# Stepwise substitutions in a minibinder against glutathione S-transferase

The target was a glutathione S-transferase from Neoptera.

Target sequence: MAPSYKLTYCPVKALGEPIRFLLSYGEKDFEDYRFQEGDWPNLKPSMPFGKTPVLEIDGKQTHQSVAISRYLGKQFGLSGKDDWENLEIDMIVDTISDFRAAIANYHYDADENSKQKKWDPLKKETIPYYTKKFDEVVKANGGYLAAGKLTWADFYFVAILDYLNHMAKEDLVANQPNLKALREKVLGLPAIKAWVAKRPPTDL

Starting binder sequence: SREELKRALRRARRYLMLPAEVTYDQIRSAAREAADLLEDFGELDPEAREAYDRVSEIVEEGINPGNEDELWDLISDYLEELE

Structure prediction before any mutation:
Amino acid sequence: MAPSYKLTYCPVKALGEPIRFLLSYGEKDFEDYRFQEGDWPNLKPSMPFGKTPVLEIDGKQTHQSVAISRYLGKQFGLSGKDDWENLEIDMIVDTISDFRAAIANYHYDADENSKQKKWDPLKKETIPYYTKKFDEVVKANGGYLAAGKLTWADFYFVAILDYLNHMAKEDLVANQPNLKALREKVLGLPAIKAWVAKRPPTDL
Amino acid sequence: SREELKRALRRARRYLMLPAEVTYDQIRSAAREAADLLEDFGELDPEAREAYDRVSEIVEEGINPGNEDELWDLISDYLEELE
Repeated sequence: MAPSYKLTYCPVKALGEPIRFLLSYGEKDFEDYRFQEGDWPNLKPSMPFGKTPVLEIDGKQTHQSVAISRYLGKQFGLSGKDDWENLEIDMIVDTISDFRAAIANYHYDADENSKQKKWDPLKKETIPYYTKKFDEVVKANGGYLAAGKLTWADFYFVAILDYLNHMAKEDLVANQPNLKALREKVLGLPAIKAWVAKRPPTDL
Repeated sequence: SREELKRALRRARRYLMLPAEVTYDQIRSAAREAADLLEDFGELDPEAREAYDRVSEIVEEGINPGNEDELWDLISDYLEELE
């Protein structure tokens, strides 16, 4: 009997979308529970660390979008073939997380003076550094982020790309041909294309 | 203004519910902006003054798992008054 899946998350793509991509690729039905602000006080006490996304698998709660994505990757044949390849995947996903955190440090800064000072270093230094490095990695790995093949790292990156672009206020892969091709490759997978066509539209 | 206060309160509340990517320091900054606006309104509105007193105390302590739910309630209660 196939496992049941329920994702609890905000009504956005963001850090929930890698889980939705991976479940879709695995051709799994899942409950996509997008809670409203008014629901949060009632939901938060039941979340393992008071945060989402939370994926329930046969009623067992799991959390941390990267850990969940790694697990689903293994379930759906998107892991490395050995410990070394899985290290390669983990290295690049952790680095993508560093990049997201750097962009988020600008985006979520509520102090307007502080935020304004972060813009030029982000735009002129941080974004070009990471996007060029990631593009070189994809080129060196035959069109993929790790292991020379399609892995859950590719799904994770492409799934959060709208969120990264929203926070950075630019199309991060527009001038990065290997990353752009990777985005098109993942979005062109039949299960992903079907999910994107039916998912609720959100800005991030 | 009233609209600026609503925006600041809603941003602080939204940050409190965002999952893994918003840090407590970022929540603190949003709450501080809201507190500054609450202070201005507290000269004429006793509920704004009461909210300001407790919100500013939480901001000075630093936002953490032990006080974030109280911060949510303070913000939500005052937003309800504004509506």

All structures were modelled, and every statement about binding is a prediction drawn from those models, not a measurement.

## 1. Glu21Asp and Gly42Ala

Glu21Asp and Gly42Ala were predicted to improve binding over the starting design, and this variant became the parent for further substitutions. In the binder's loop, Glu21 had rested against target Leu15 and Tyr108. The shorter aspartate kept Tyr108, met Ala104, and formed a salt bridge with Arg100 and a hydrogen bond with Tyr163. Position 42, in helix 2, made no steady target contact, so the better-partnered carboxylate was the likelier cause, although it was not tested alone.

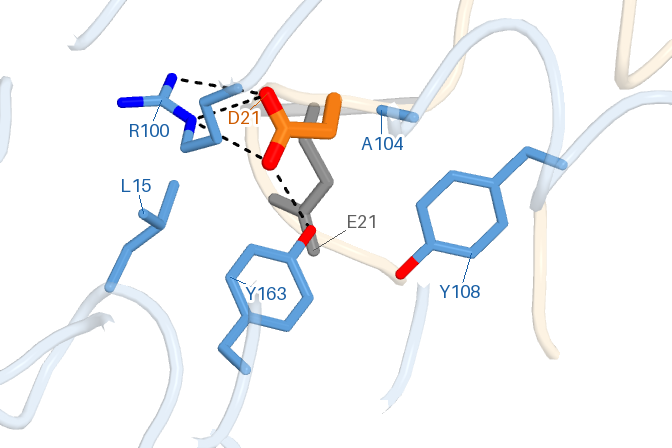
Glu21Asp, with the old side chain in gray, the new one in orange, and target Leu15, Arg100, Ala104, Tyr108 and Tyr163 in blue. Each close-up shows one of several predicted models, with close polar atoms joined by dashes; the description keeps to bonds found in a majority of the models.

## 2. Gln26Asn and Trp72Lys

With Gln26Asn and Trp72Lys, predicted affinity was lower, and the parent was retained. In helix 2, Asn26 stayed against target Tyr108 and added a hydrogen bond to its backbone. In helix 4, Trp72 had covered target Glu37, Trp40 and Pro41, whereas lysine reached only Pro41. Losing the broad indole surface may have outweighed the new bond.

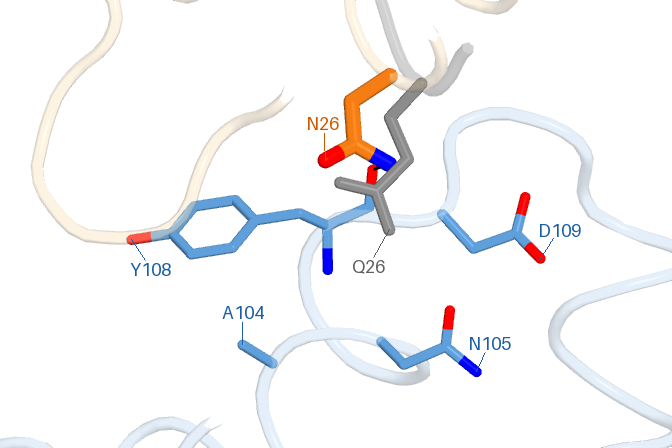
Gln26Asn beside target Ala104, Asn105, Tyr108 and Asp109.

## 3. Arg13Asn and Pro19His

Arg13Asn and Pro19His left predicted binding essentially unchanged, and neither was kept. Asparagine in helix 1 gave up the salt bridge from Arg13 to target Glu37. In the loop, where proline had lacked a steady partner, histidine hydrogen-bonded to target Tyr9 and lay against Leu15 and Tyr163. The loss and the gain may have cancelled.

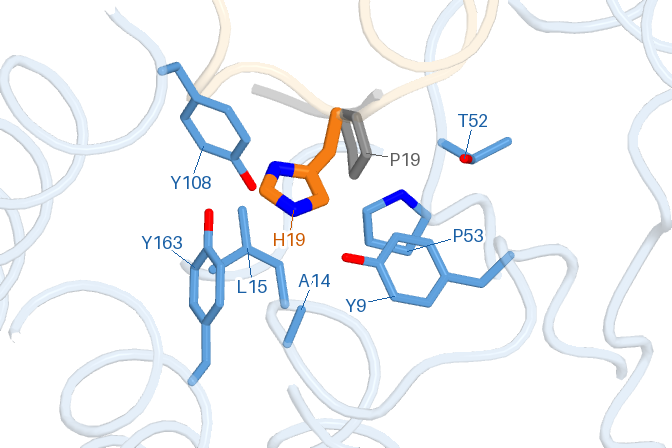
Pro19His among target residues including Tyr9, Leu15 and Tyr163.

## 4. Leu18Met and Ser29Thr

Leu18Met and Ser29Thr gave a better predicted binder, and both were carried forward. Ser29 in helix 2 had only grazed target Ala110, but threonine, with its extra methyl group, settled against Ala110 and Asp111. Binder Glu33 also met Ala110, while binder Arg11 lost a hydrogen bond to that residue's backbone. Loop residue 18 made only faint contacts before and after, suggesting that the closer fit of helix 2 mattered more.

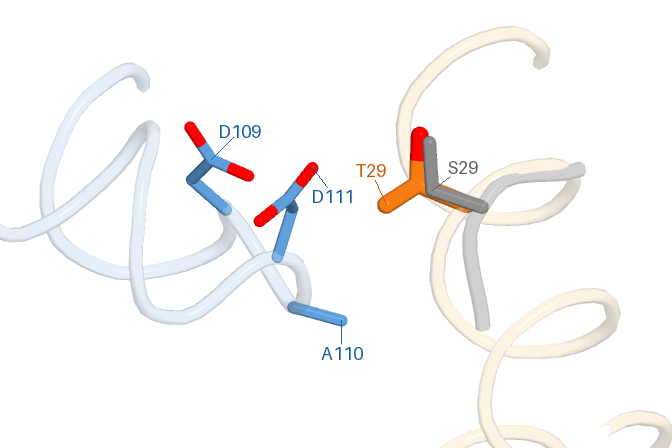
Ser29Thr facing target Asp109, Ala110 and Asp111.

## 5. Arg11Ala and Asp21Ala

Arg11Ala and Asp21Ala were predicted to impair binding and were discarded. Shortening residue 11 removed its contact with target Ala110. Ala21 only skimmed the surface around target Arg100, Tyr108 and Tyr163, and its methyl group could supply neither the salt bridge nor the hydrogen bond. Either truncation could have contributed.

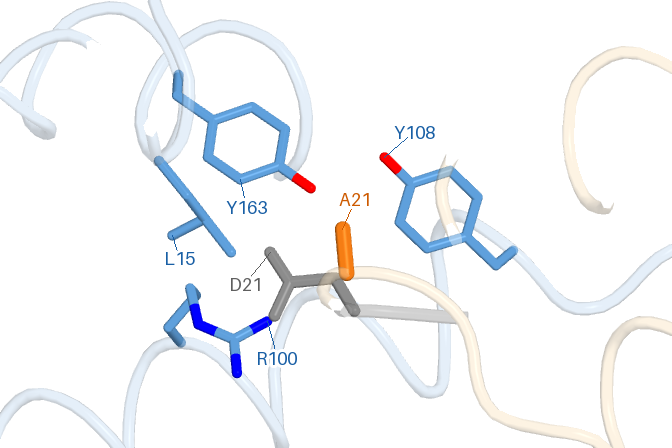
Asp21Ala with target Leu15, Arg100, Tyr108 and Tyr163.

## 6. Pro19Gly and Thr29Ser

After Pro19Gly and Thr29Ser, predicted affinity was about the same, so the parent stood. Glycine loosened proline's contact with target Lys51, and serine exchanged threonine's packing for a hydrogen bond to the backbone of target Asp111. Binder Asp21 lost its salt bridge to Arg100 but gained target Tyr9 and Leu15, while binder Met18 met Tyr108. The loop appeared to have another, similarly favorable arrangement.

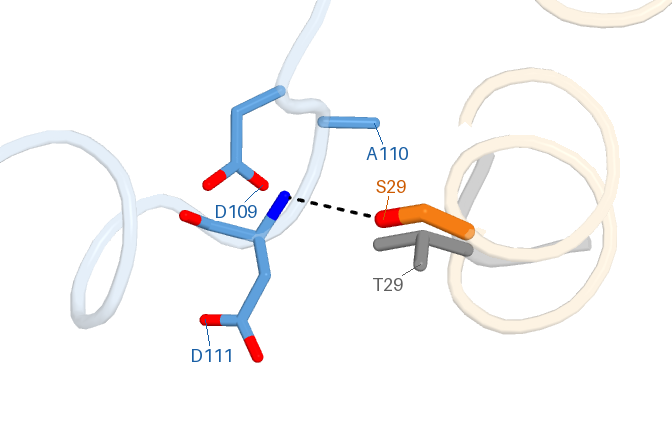
Thr29Ser next to target Asp109, Ala110 and Asp111.

## 7. Asp21Gln and Trp72Phe

The variant carrying Asp21Gln and Trp72Phe was less likely to bind, by the model, and was set aside. Neutral glutamine hydrogen-bonded to target Tyr9 in place of aspartate's links to Arg100 and Tyr163. The smaller ring of Phe72 held target Trp40 and Pro41 but no longer reached Glu37. Binder Tyr15 also lost its hydrogen bond to the backbone of target Tyr108, so the decline had several possible sources.

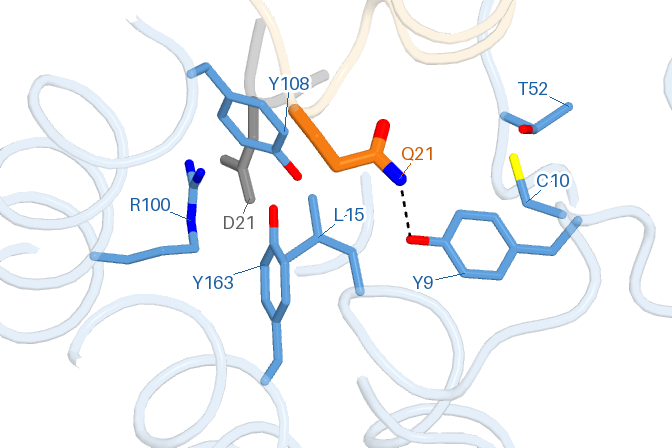
Asp21Gln amid target residues including Tyr9, Leu15, Arg100, Tyr108 and Tyr163.

## 8. Tyr15Asp and Asp21Glu

Tyr15Asp and Asp21Glu reduced predicted binding and were not kept. Tyr15 in helix 1 had lain against target Tyr108 and hydrogen-bonded to its backbone, but the short aspartate scarcely reached it. Glu21 bonded to target Tyr9 instead of Tyr163 and lost the Arg100 salt bridge. Binder Arg11 gained a bond to the backbone of target Asp109 but approached the like-charged Lys115. The missing aromatic contact plausibly accounted for part of the cost.

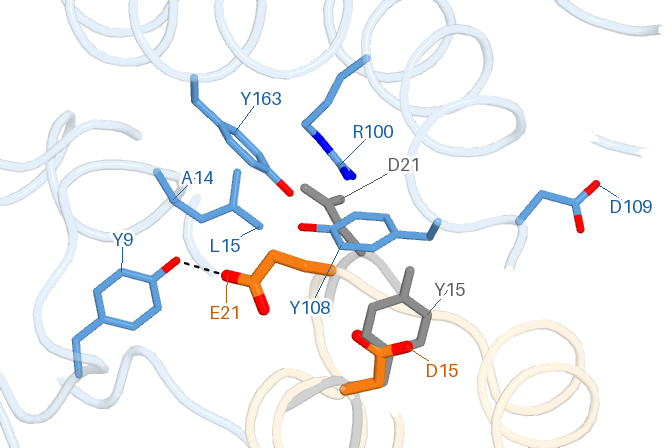
Tyr15Asp and Asp21Glu with target residues including Tyr9, Arg100, Tyr108 and Tyr163.

## 9. Arg13Met and Ala20Ile

Arg13Met with Ala20Ile made a poorer predicted binder, leaving the parent in place. Uncharged methionine could not preserve the salt bridge to target Glu37. The bulkier Ile20 in the loop only brushed target Leu15 and Gln64. Elsewhere, binder Pro19 met target Tyr9, and binder Glu33 left Ala110. Unlike in step 3, the lost charge pair may have gone without adequate compensation.

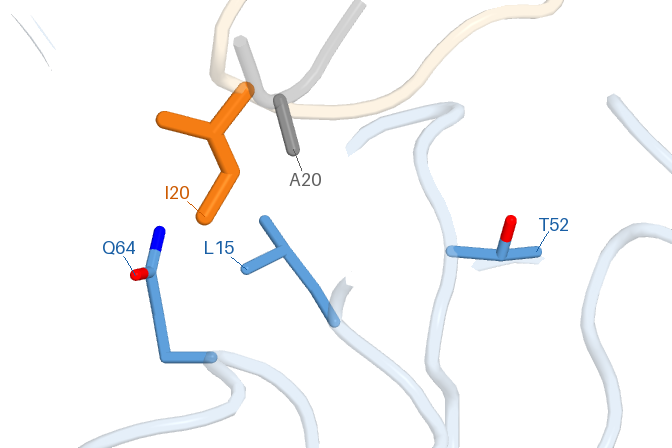
Ala20Ile near target Leu15, Thr52 and Gln64.

## 10. Asp21Glu and Gln26Asn

For Asp21Glu with Gln26Asn, predicted affinity was lower, and both were dropped. Glutamate again engaged target Tyr9, Leu15 and Tyr108, leaving Arg100 and Tyr163. Asn26 kept the contact that glutamine had made with Tyr108. The extra methylene at position 21 may have placed the charge less well, although a cost from shortening residue 26 could not be excluded.

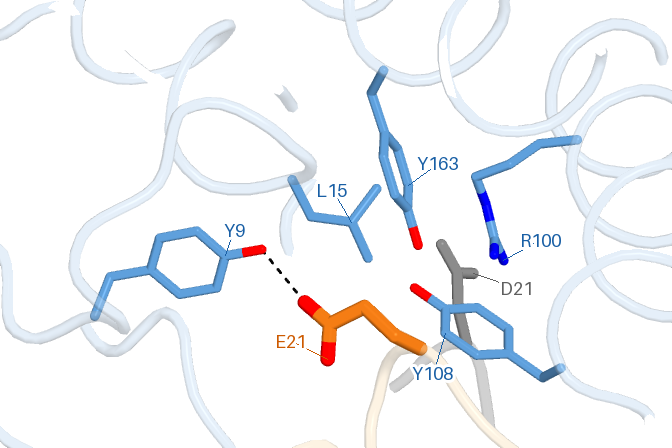
Asp21Glu alongside target Tyr9, Leu15, Arg100, Tyr108 and Tyr163.

## 11. Glu33Val and Glu68Met

Glu33Val and Glu68Met made the design more likely to bind, by the model, and both entered the parent. Glu33 in helix 2 had touched target Ala110 but sat close to the like-charged Asp111. Valine made little contact with either, and neighboring binder Arg32 now formed a salt bridge with Asp111. In helix 4, Met68 gave up glutamate's salt bridge to target Lys44.

The loop also shifted its contacts, with Met18 replacing Pro19 against target Lys51 and Ala20 meeting Tyr163. Since both substituted residues lost contact, relief of charge repulsion and these indirect gains offered the most plausible explanation.

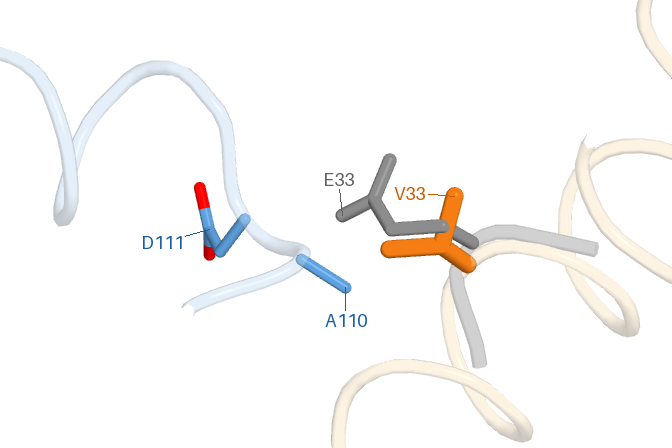
Glu33Val opposite target Ala110 and Asp111.

## 12. Ala20Gly and Glu81His

Ala20Gly and Glu81His had no clear effect on predicted binding and were not adopted. Without its methyl group, residue 20 kept only light contact with target Leu15 and Tyr163. Position 81 in helix 4 had no steady target partner in either form. The alanine's packing therefore seemed dispensable.

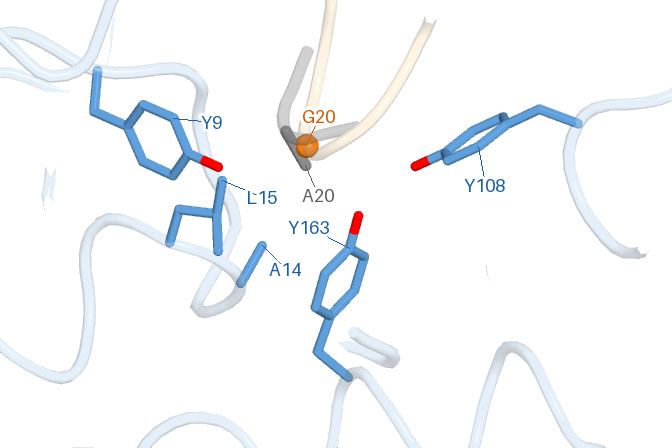
Ala20Gly with target Tyr9, Ala14, Leu15, Tyr108 and Tyr163.

## 13. Arg11Phe and Arg14Pro

Arg11Phe and Arg14Pro produced a far poorer predicted binder, which was rejected. Phe11 rested on target Ala110 as arginine had, and residue 14 remained at the fringe of target Glu37. Binder Met17 gained target Phe35 while Ala20 lost Tyr163, but these contacts did not explain so large a decline. Proline lacks the amide hydrogen needed for helical hydrogen bonding and may have destabilized helix 1.

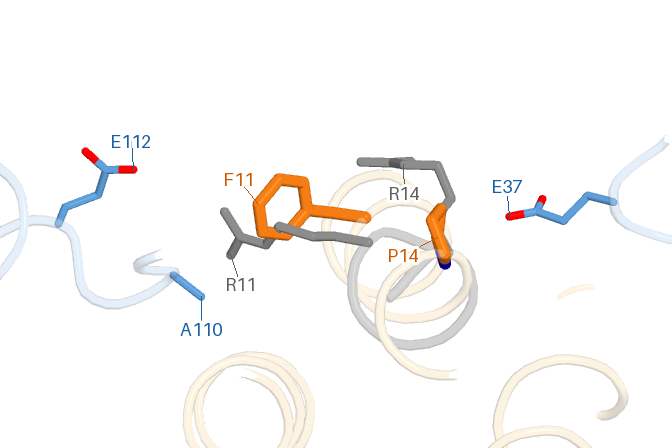
Arg11Phe and Arg14Pro with target Glu37, Ala110 and Glu112.

## 14. Ala20Gly and Val55Ile

With Ala20Gly and Val55Ile, predicted binding stayed level, and the parent was retained. Residue 55 in helix 3 made no steady target contact. Gly20 gave up alanine's packing and only grazed target Leu15, Lys51 and Thr52. Binder Leu16 and Pro19 now engaged target Trp40, and Met17 met Phe35. These gains may have offset the separation of binder Asp21 from Arg100 and of Met18 from Lys51.

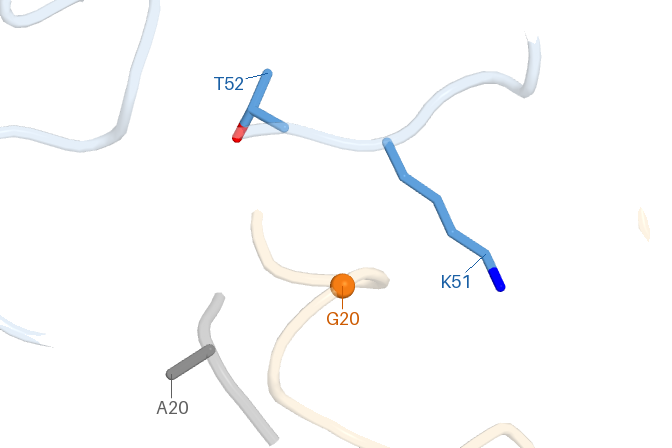
Ala20Gly near target Lys51 and Thr52, with the old binder superimposed on the new pose.

## 15. Tyr15Leu and Asp21Ile

Tyr15Leu and Asp21Ile were predicted to impair binding, and neither was carried forward. Both new side chains touched target Tyr108, and Ile21 also met target Leu15. However, these aliphatic groups could not reproduce tyrosine's bond to the Tyr108 backbone or aspartate's links to Arg100 and Tyr163. Neighboring loop contacts changed too. Hydrophobic contact apparently did not make up for the polar interactions.

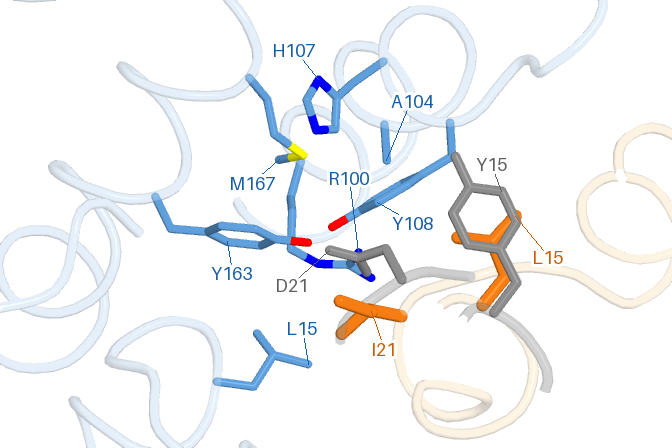
Tyr15Leu and Asp21Ile among target residues including Leu15, Arg100, Tyr108 and Tyr163.

## 16. Pro19Gly and Asp21Glu

Pro19Gly and Asp21Glu gave much the same predicted affinity as the parent and were not kept. Residue 19 remained marginal to the interface. Glu21 once more traded target Arg100 and Tyr163 for Tyr9 and Leu15, while binder Met17, Met18 and Val33 gained target Phe35, Tyr108 and Ala110, respectively. Glutamate was thus tolerated here, in contrast to steps 8 and 10, perhaps because glycine let the loop accommodate it.

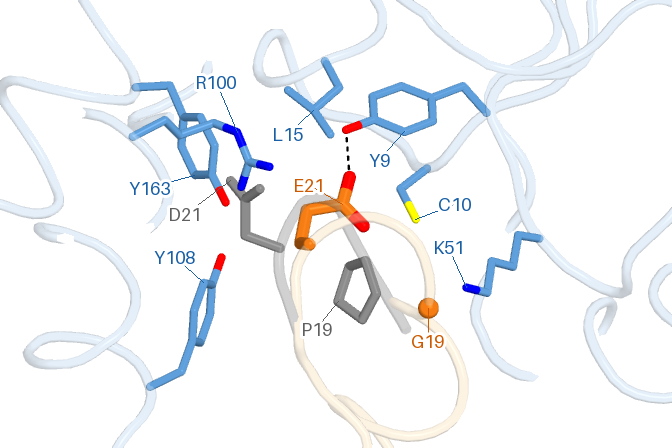
Pro19Gly and Asp21Glu with target residues including Tyr9, Leu15, Lys51, Arg100 and Tyr108.

## 17. Ala20Gly and Arg28Gln

Ala20Gly and Arg28Gln left predicted binding about where it was, and the parent stood. Position 28 in helix 2 had no steady target contact before or after. As in step 14, Gly20 loosened its hold on target Leu15 and Tyr163, and binder Asp21 lost its salt bridge. New contacts with target Phe35 and Trp40 again appeared to compensate.

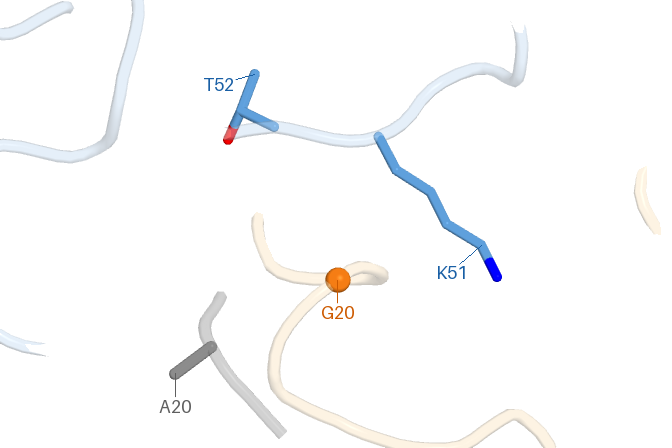
Ala20Gly beside target Lys51 and Thr52, with the old binder overlaid on the new pose.

## 18. Arg13His and Asp21Trp

Arg13His and Asp21Trp lowered predicted affinity and were discarded. His13 replaced the salt bridge to target Glu37 with a hydrogen bond. Trp21 spread across target Tyr9, Cys10, Val12, Ala14, Leu15 and Tyr163 but lost aspartate's polar interactions, and binder Ala20 moved from Leu15 and Tyr163 to Lys51. The large ring's packing was apparently too little to offset these changes.

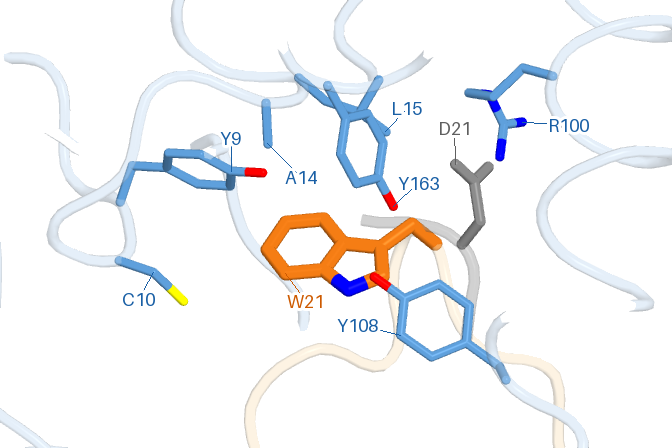
Asp21Trp among target residues including Tyr9, Cys10, Ala14, Leu15 and Tyr163.

## Final design and what the predictions favored

The best design came from step 11 and carried Leu18Met, Glu21Asp, Ser29Thr, Glu33Val, Gly42Ala and Glu68Met. Its predicted binding was greatly improved over the start, and its interface was modelled with confidence.

Final binder sequence: SREELKRALRRARRYLMMPADVTYDQIRTAARVAADLLEDFAELDPEAREAYDRVSEIVEEGINPGNMDELWDLISDYLEELE

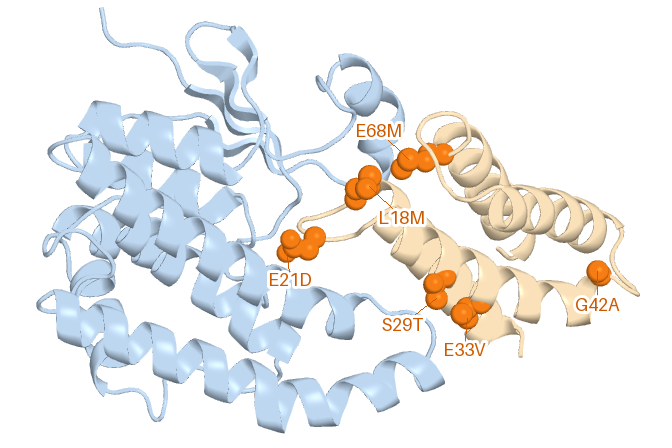
The final complex, with the target in pale blue, the binder in pale orange and side chains that differ from the start as orange spheres.

The predictions favored a short acidic side chain at binder position 21, paired with target Arg100 and Tyr163. Every variant with an uncharged residue there fared worse, although each carried a second substitution. The salt bridge itself seemed replaceable when a loop glycine accompanied other contacts. Target Tyr108 was best served by binder Tyr15, which offered both a ring and a hydrogen bond, supported by Val22 and Gln26.

Around target Glu37, Trp40 and Pro41, the favored design combined a large aromatic at position 72, methionine at 17 and a positive charge at 13, while binder Asp69 paired with nearby Lys44. At target Ala110 and Asp111, it used Arg11 and Thr29 for packing, Arg32 for a salt bridge and a neutral residue at 33.

The predictions argued against an acid beside target Asp111, proline within helix 1, smaller side chains at binder positions 15 and 72, and hydrophobic bulk in place of matched polar groups. Because substitutions were made in pairs, each of these preferences remained an inference.